# Mutating a minibinder along the sheet edge of a polyketide cyclase family protein

The binder covered an exposed strand edge, the sheet face beside it and part of an arginine-rich helix on its target, an Actinomycetes protein of the polyketide cyclase / dehydrase and lipid transport family. Every structure and binding effect described here was predicted by computation, not measured.

Target sequence: MSELVASVEVAAPVGTTWLALTDWERQREWIPATTVRVASGNGRSVGSRLEAFTGVGGIGVTDTMEIVNWEPPVRCTVRHLGLLVRGTGTFHVQTKGPQRSVFVWAEEFTPPFGPVGKVGWMLARPAFTLALRRSLRAFARFAENYTVG

Starting binder: MLLPFPPITDEAFAEFIAELARASKGAEFAPDDGIYIFDMSTSTYERVYRAFRERYERELREKEERERRRA

In silico complex, binder last:
């Protein structure tokens, strides 16, 4: 089981940060090479399914996720349904005041291909962590400039 | 489900980050960006968060009671 918890401070109210986070189709603005769509349901309730494609030039991987916990404006949990990625992602938003919040992203997953995938993940983890830092910085900027309605 | 209604002060947040780091297998911080990354499970995060939240909310109630008595 591979696992990570990441936190980023955001200069926006908790409600704004939540709306930015759950605007799934704009996730590409803060996660590089990834597009997300609502595959079934309304994208805002338990049982809704999201489909994320990560790749370049149409070559990549698709991860289907199901919302299994939905507690606006503070918590959302998704389950990864793919054969290649299995586990959960939890999103948690906290307030630090009327114009300040914290976004927490917790992931637990089993790398694909058993022991080979575990070694692959250990080798890839530093590059993933660097990419994650860049994406969290981009999320903070995205949420801070997010226009509600 | 409970909303995180008492805001976390900068000082309390720093204590919370330190508690997470102590519970983690490793941590990487970029504090100028407000980014904190921990090698830990979701269940460990939730346990540390709940303990911190309970203590912080108790301390806030006690502080408010003291301030009411002095007013």
């Amino acid at each position: 089981m591979s696992e990570l918890v990441a936190s980023v401070e955001v200069a926006a109210p908790v409600g704004t940060t939540w709306l930015a986070l759950t605007d799934w189709e704009r996730q590409r603005e803060w996660i590089p090479a990834t597009t997300v769509r609502v595959a079934s349901g309304n994208g805002r309730s338990v049982g809704s399914r999201l489909e994320a494609f990560t790749g370049v030039g149409g070559i990549g991987v698709t991860d289907t996720m199901e919302i299994v916990n939905w507690e606006p404006p503070v918590r959302c949990t998704v389950r990864h349904l793919g054969l290649l990625v299995r586990g959960t992602g939890t999103f948690h938003v906290q307030t630090k005041g009327p114009q300040r919040s914290v976004f927490v992203w917790a992931e637990e997953f089993t790398p694909p291909f058993g022991p080979v995938g575990k070694v692959g993940w250990m080798l890839a983890r530093p590059a993933f962590t660097l990419a994650l830092r860049r994406s969290l910085r981009a999320f903070a900027r995205f949420a801070e400039n997010y226009t509600v309605g | 489900m409970l909303l995180p209604f008492p805001p976390i002060t900068d000082e309390a947040f720093a204590e919370f980050i330190a508690e997470l780091a102590r519970a983690s297998k490793g941590a990487e911080f970029a504090p100028d960006d407000g980014i904190y990354i921990f090698d830990m499970s979701t269940s460990t995060y939730e346990r540390v968060y709940r303990a911190f939240r309970e203590r912080y909310e108790r301390e806030l109630r006690e502080k408010e009671e003291r301030e009411r008595r002095r007013a």

The binder's second strand paired with the target's edge, with G34, Y36 and F38 making backbone hydrogen bonds to target E9, S7 and V5. Binder I35 and I37 reached toward the target helix, while the binder's two helices placed F13, T42 and Y45 against the sheet. This design was the first lead, and each mutant was made from the current lead and compared with it.

## 1. L3P, F13Y, T42I, R66E

Predicted binding was essentially unchanged. Y13 kept the contacts of F13 with target E9, K96 and V102. I42 gave up threonine's hydrogen bonds to target E108 and added packing on target T90, possibly an even trade. P3 only grazed the target, and position 66 stayed clear of it.

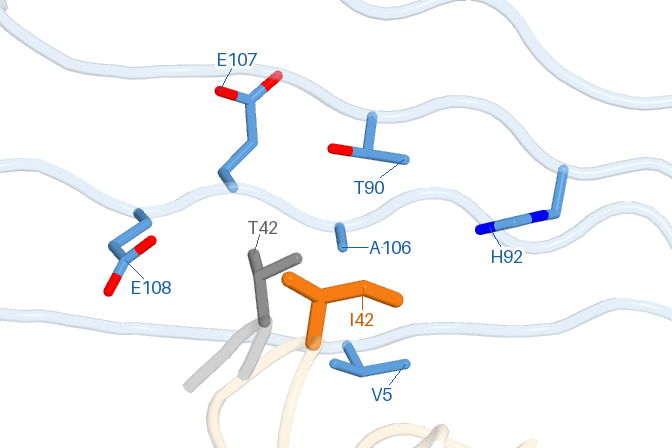
T42I near target T90, A106 and E108, with the old side chain gray, the new one orange and target residues blue. The close-ups each come from a single predicted structure, whose polar contacts are dashed; the text goes by what most predictions agree on, which may be fewer bonds.

## 2. F16P, D33E

This pair ranked far worse, and no reliable complex emerged. F16 had only brushed target Q94, while D33 had formed a salt bridge with target R137. Glutamate preserves that charge, so the likelier cause was proline disrupting the binder's first helix.

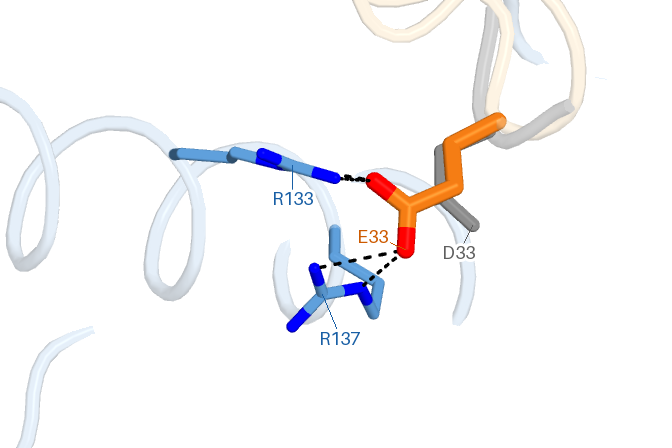
D33E beside target R133 and R137.

## 3. A30D, Y36N, M40K, Y45S

The result was a large predicted loss, with no trustworthy placement of the binder. Y36 had packed against target E9, M40 against target V5, and Y45 across target V5, H92 and V104. Removing two rings and putting a charge near that valine probably stripped away much of the nonpolar contact.

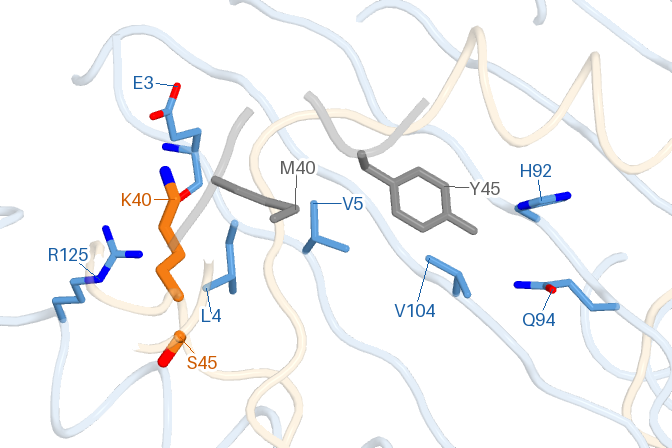
Y45S and M40K, laid onto the earlier design's pose, near target V5, H92, Q94 and V104.

## 4. M1G, D33E

This mutant came out ahead in the prediction and became the current lead. G1 lightly touched target E71 and R75, whereas M1 had made no lasting contact. E33 kept the salt bridge to target R137, perhaps more comfortably with its longer reach, though the contacts did not clearly explain the gain. The result also pointed to F16P as the problem in mutant 2.

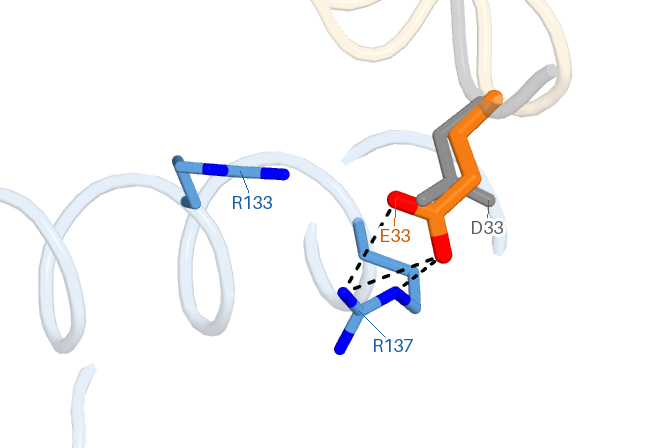
D33E with target R133 and R137.

## 5. G34D, I35L

Predicted binding was reduced. D34 retained the backbone bond to target E9 but brought a negative charge next to that glutamate, and nearby binder Y36 lost its hold on the same residue. L35 still met target V8, R133 and L136, but no longer R137. Both repulsion and the altered branching may have contributed.

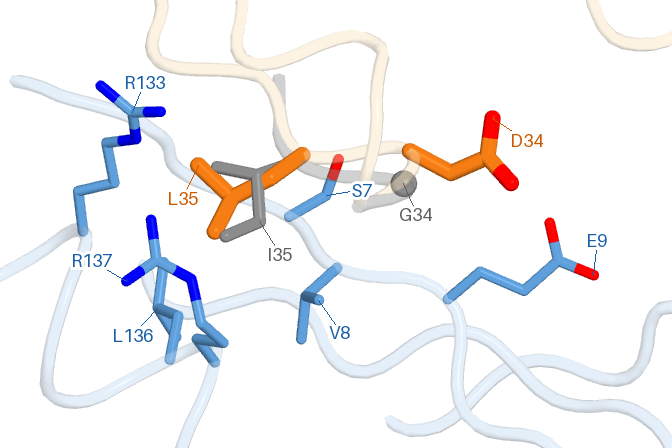
I35L and G34D among target V8, E9, R133, L136 and R137.

## 6. E33V, Y49L

The mutant ranked worse, and the binder shifted on the target. V33 could lie against target R137 but had no charge to pair with it. In the second helix, L49 scarcely reached target Q94, where the tyrosine had rested.

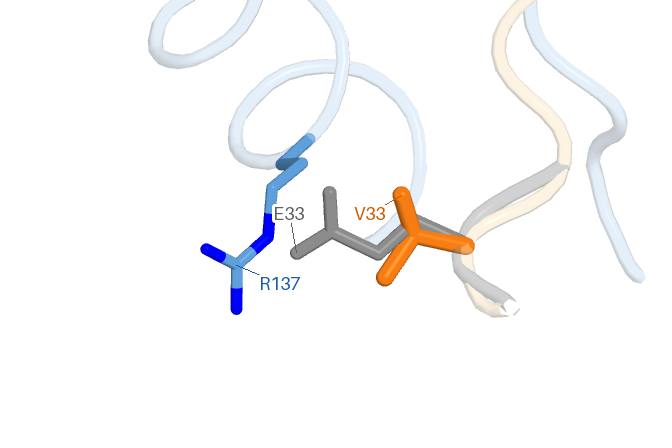
E33V next to target R137.

## 7. G34M, E46P

These mutations fell far behind in the prediction, leaving the binding mode uncertain. Proline removed the acid that had paired with target R75 and probably distorted the binder's second helix. Methionine may also have crowded the strand pairing at target E9.

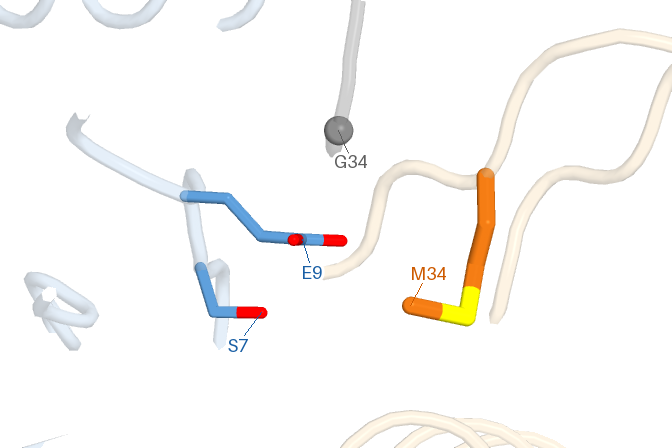
G34M, laid onto the earlier design's pose, beside target S7 and E9.

## 8. F5M, F13P, E33M, I37M

Predicted binding was sharply reduced, and the complex could not be modelled with confidence. F13P both removed a ring from target K96 and V102 and put proline in a helix, making it a plausible culprit. However, the charge facing target R137 was gone too, as was the branched I37 between the target's strand and helix.

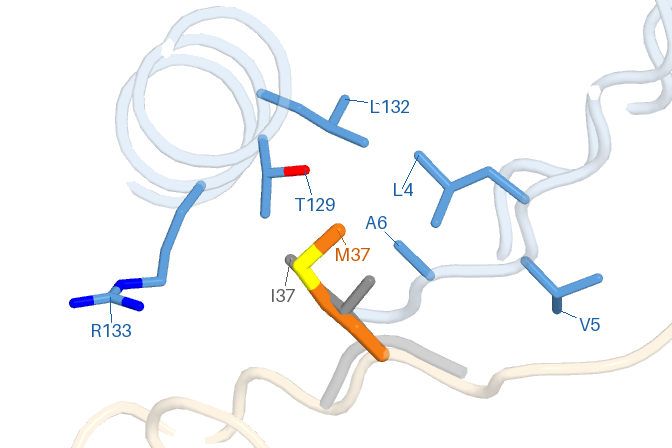
I37M among target L4, A6, L132 and R133.

## 9. F13M, E28K, E46Q, Y49F

This set gave a predicted loss. M13 only skimmed target E9 and K96, Q46 lost the salt bridge to target R75, and F49 loosened from target Q94. Binder D10 and K25 also lost their salt bridges. New contacts, including K28 against target T129, apparently did not compensate.

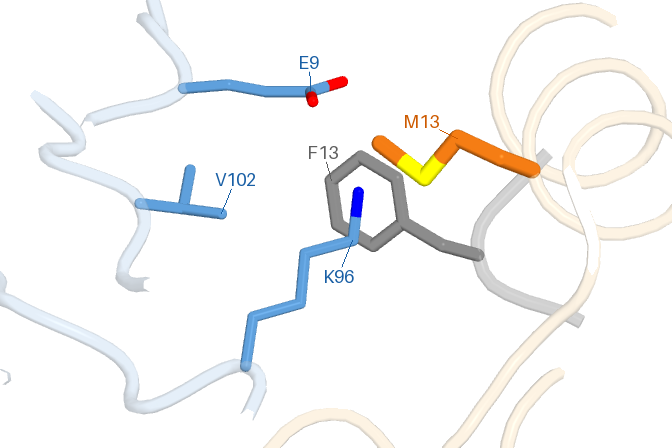
F13M facing target E9, K96 and V102.

## 10. F38R, Y49F

The pair ranked far worse and yielded no dependable pose. F38 had been backbone-paired with target V5, and arginine plausibly suited that nonpolar neighbourhood poorly. Y49F removed only a hydroxyl, although its share could not be separated.

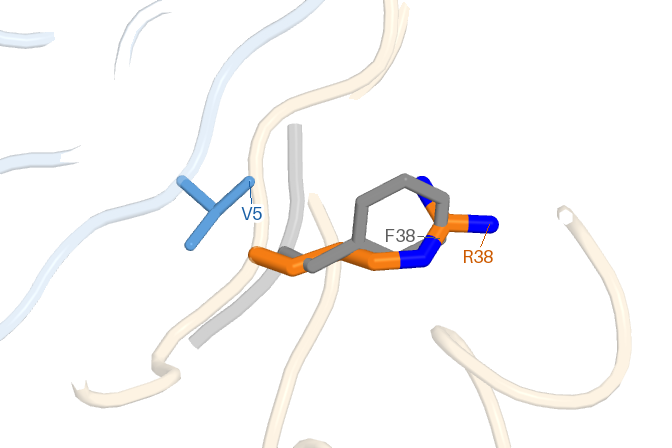
F38R beside target V5.

## 11. L2F, F13L, E33P, S41K

A large predicted loss followed. L13 held on to target K96 but not E9 or V102. P33 left target R137, which paired with binder D32 instead, and binder I35 and Y36 shed contacts. F2 gained target E71, R75 and H92, and K41 gained target E3, but these additions seemed to matter less than the losses.

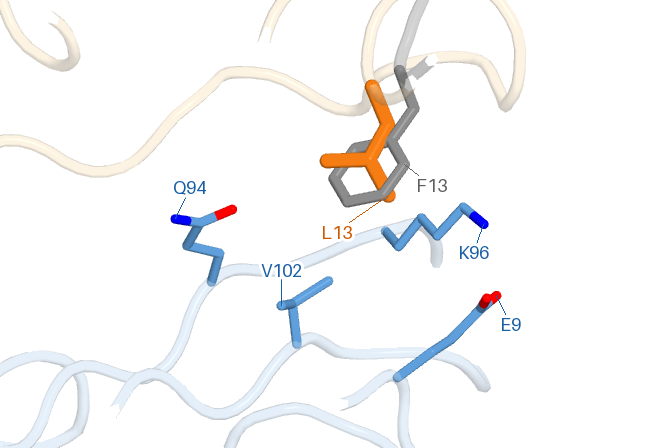
F13L near target E9, Q94, K96 and V102.

## 12. E46R, Y49L

This mutant came out behind in the prediction. Reversing the charge at position 46 turned a salt bridge with target R75 into a likely repulsion. As in mutant 6, L49 made only glancing contact with target Q94.

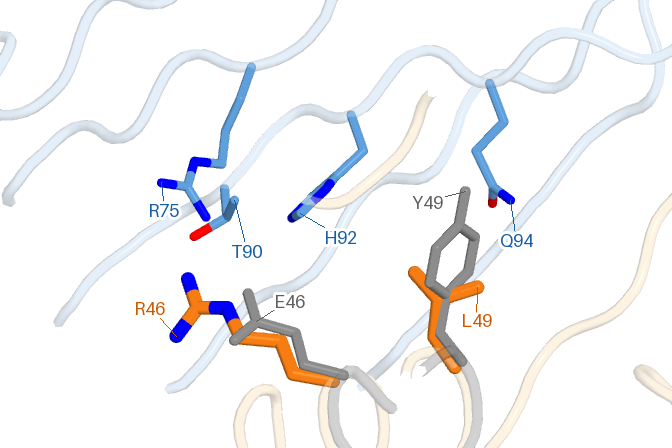
E46R and Y49L opposite target R75, H92 and Q94.

## 13. G1D, E33D

Predicted binding was reduced, although the contacts hardly changed. D1 brushed target R75, and D33 still paired with target R137. Together with mutant 4, this suggested a preference for glutamate at position 33, but position 1 changed both times.

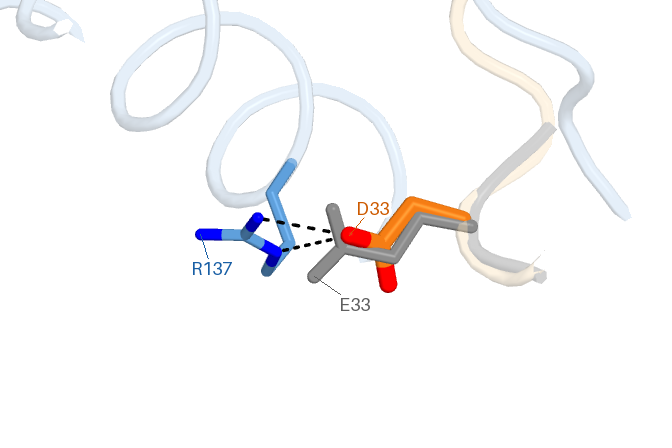
E33D alongside target R137.

## 14. I8L, R22A

The ranking stayed about level, so the current lead was kept. In the loop before the first helix, L8 touched target K96 more lightly than isoleucine had. Neither arginine nor alanine at position 22 engaged the target.

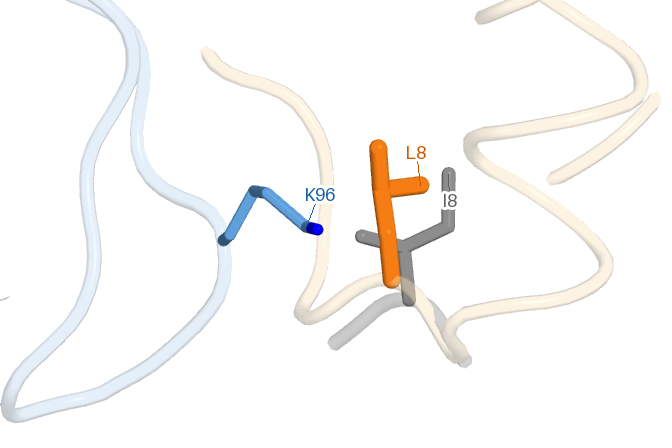
I8L next to target K96.

## 15. L2I, K25M, D39T, M40I

This combination ranked far worse. M25 and T39 gave up salt bridges to target E3 and R125, respectively. The binder moved, and its D10 lost target K96 and R100 as well. I40 added a backbone bond to target E3, and binder I37 and F38 gained packing, apparently too little to offset the lost charge pairs.

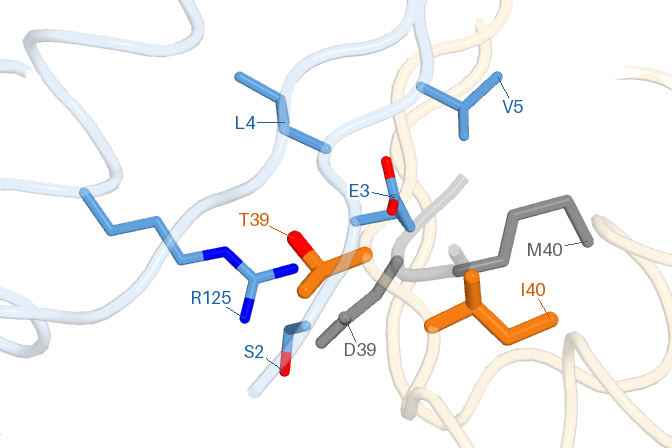
M40I and D39T near target E3, V5 and R125.

## 16. I8L, F13H, F29L, T42I

Predicted binding improved, and this mutant became the current lead. H13 preserved the ring packing on target E9, K96 and V102 while adding a hydrogen bond to K96. I42 exchanged its predecessor's hydrogen bonds for broader packing across target T88, T90, A106 and E108. L8 made a backbone bond to target T95, and L29 remained off the interface.

T42I and I8L had each appeared in a neutral mutant, which made F13H a tempting explanation, but no variant isolated it.

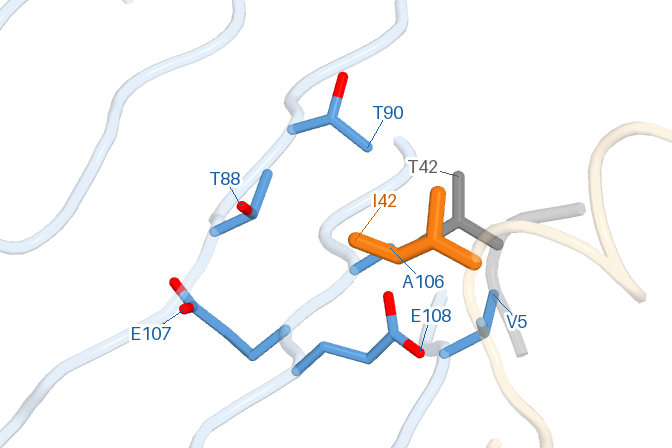
T42I among target T88, T90, A106 and E108.

## What the predictions favored

Mutant 16 was the best design overall and ranked far better than the start. It carried M1G and D33E from mutant 4, plus I8L, F13H, F29L and T42I.

Final binder: GLLPFPPLTDEAHAEFIAELARASKGAELAPDEGIYIFDMSISTYERVYRAFRERYERELREKEERERRRA

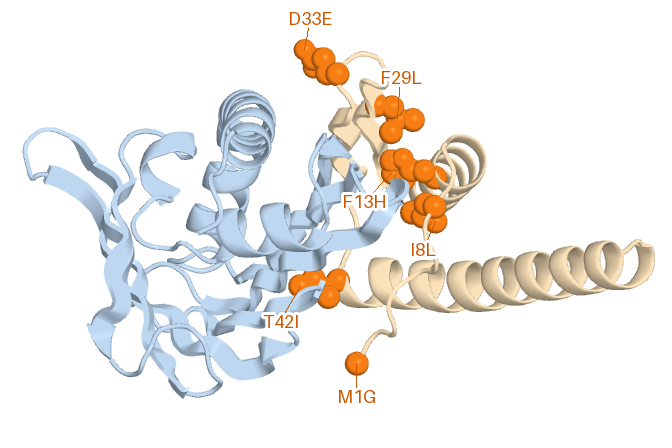
The final complex, with the target pale blue, the binder pale orange and side chains that differ from the start as orange spheres.

Because mutations always came in groups, the preferences at single positions are inferences. The predictions favored an intact strand from binder G34 to F38, with glycine at 34, isoleucines at 35 and 37 facing the target helix, and aromatics at 36 and 38. Binder M40 and Y45 covered target V5, with Y45 also hydrogen-bonding to target H92 and Q94. Position 13 fared best with a ring, position 42 accepted threonine or isoleucine, and every mutant that replaced Y49 fell behind.

Around that core, the predictions favored complementary charges: binder D10 toward target K96 and R100, K25 toward target E3, E33 toward target R137, and an acid at 46 near target R75. The changes to avoid were prolines in the helices, loss of interface rings, an added acid beside target E9, positive charges at binder 38 or 40, and neutralizing or reversing the charges that paired with the target.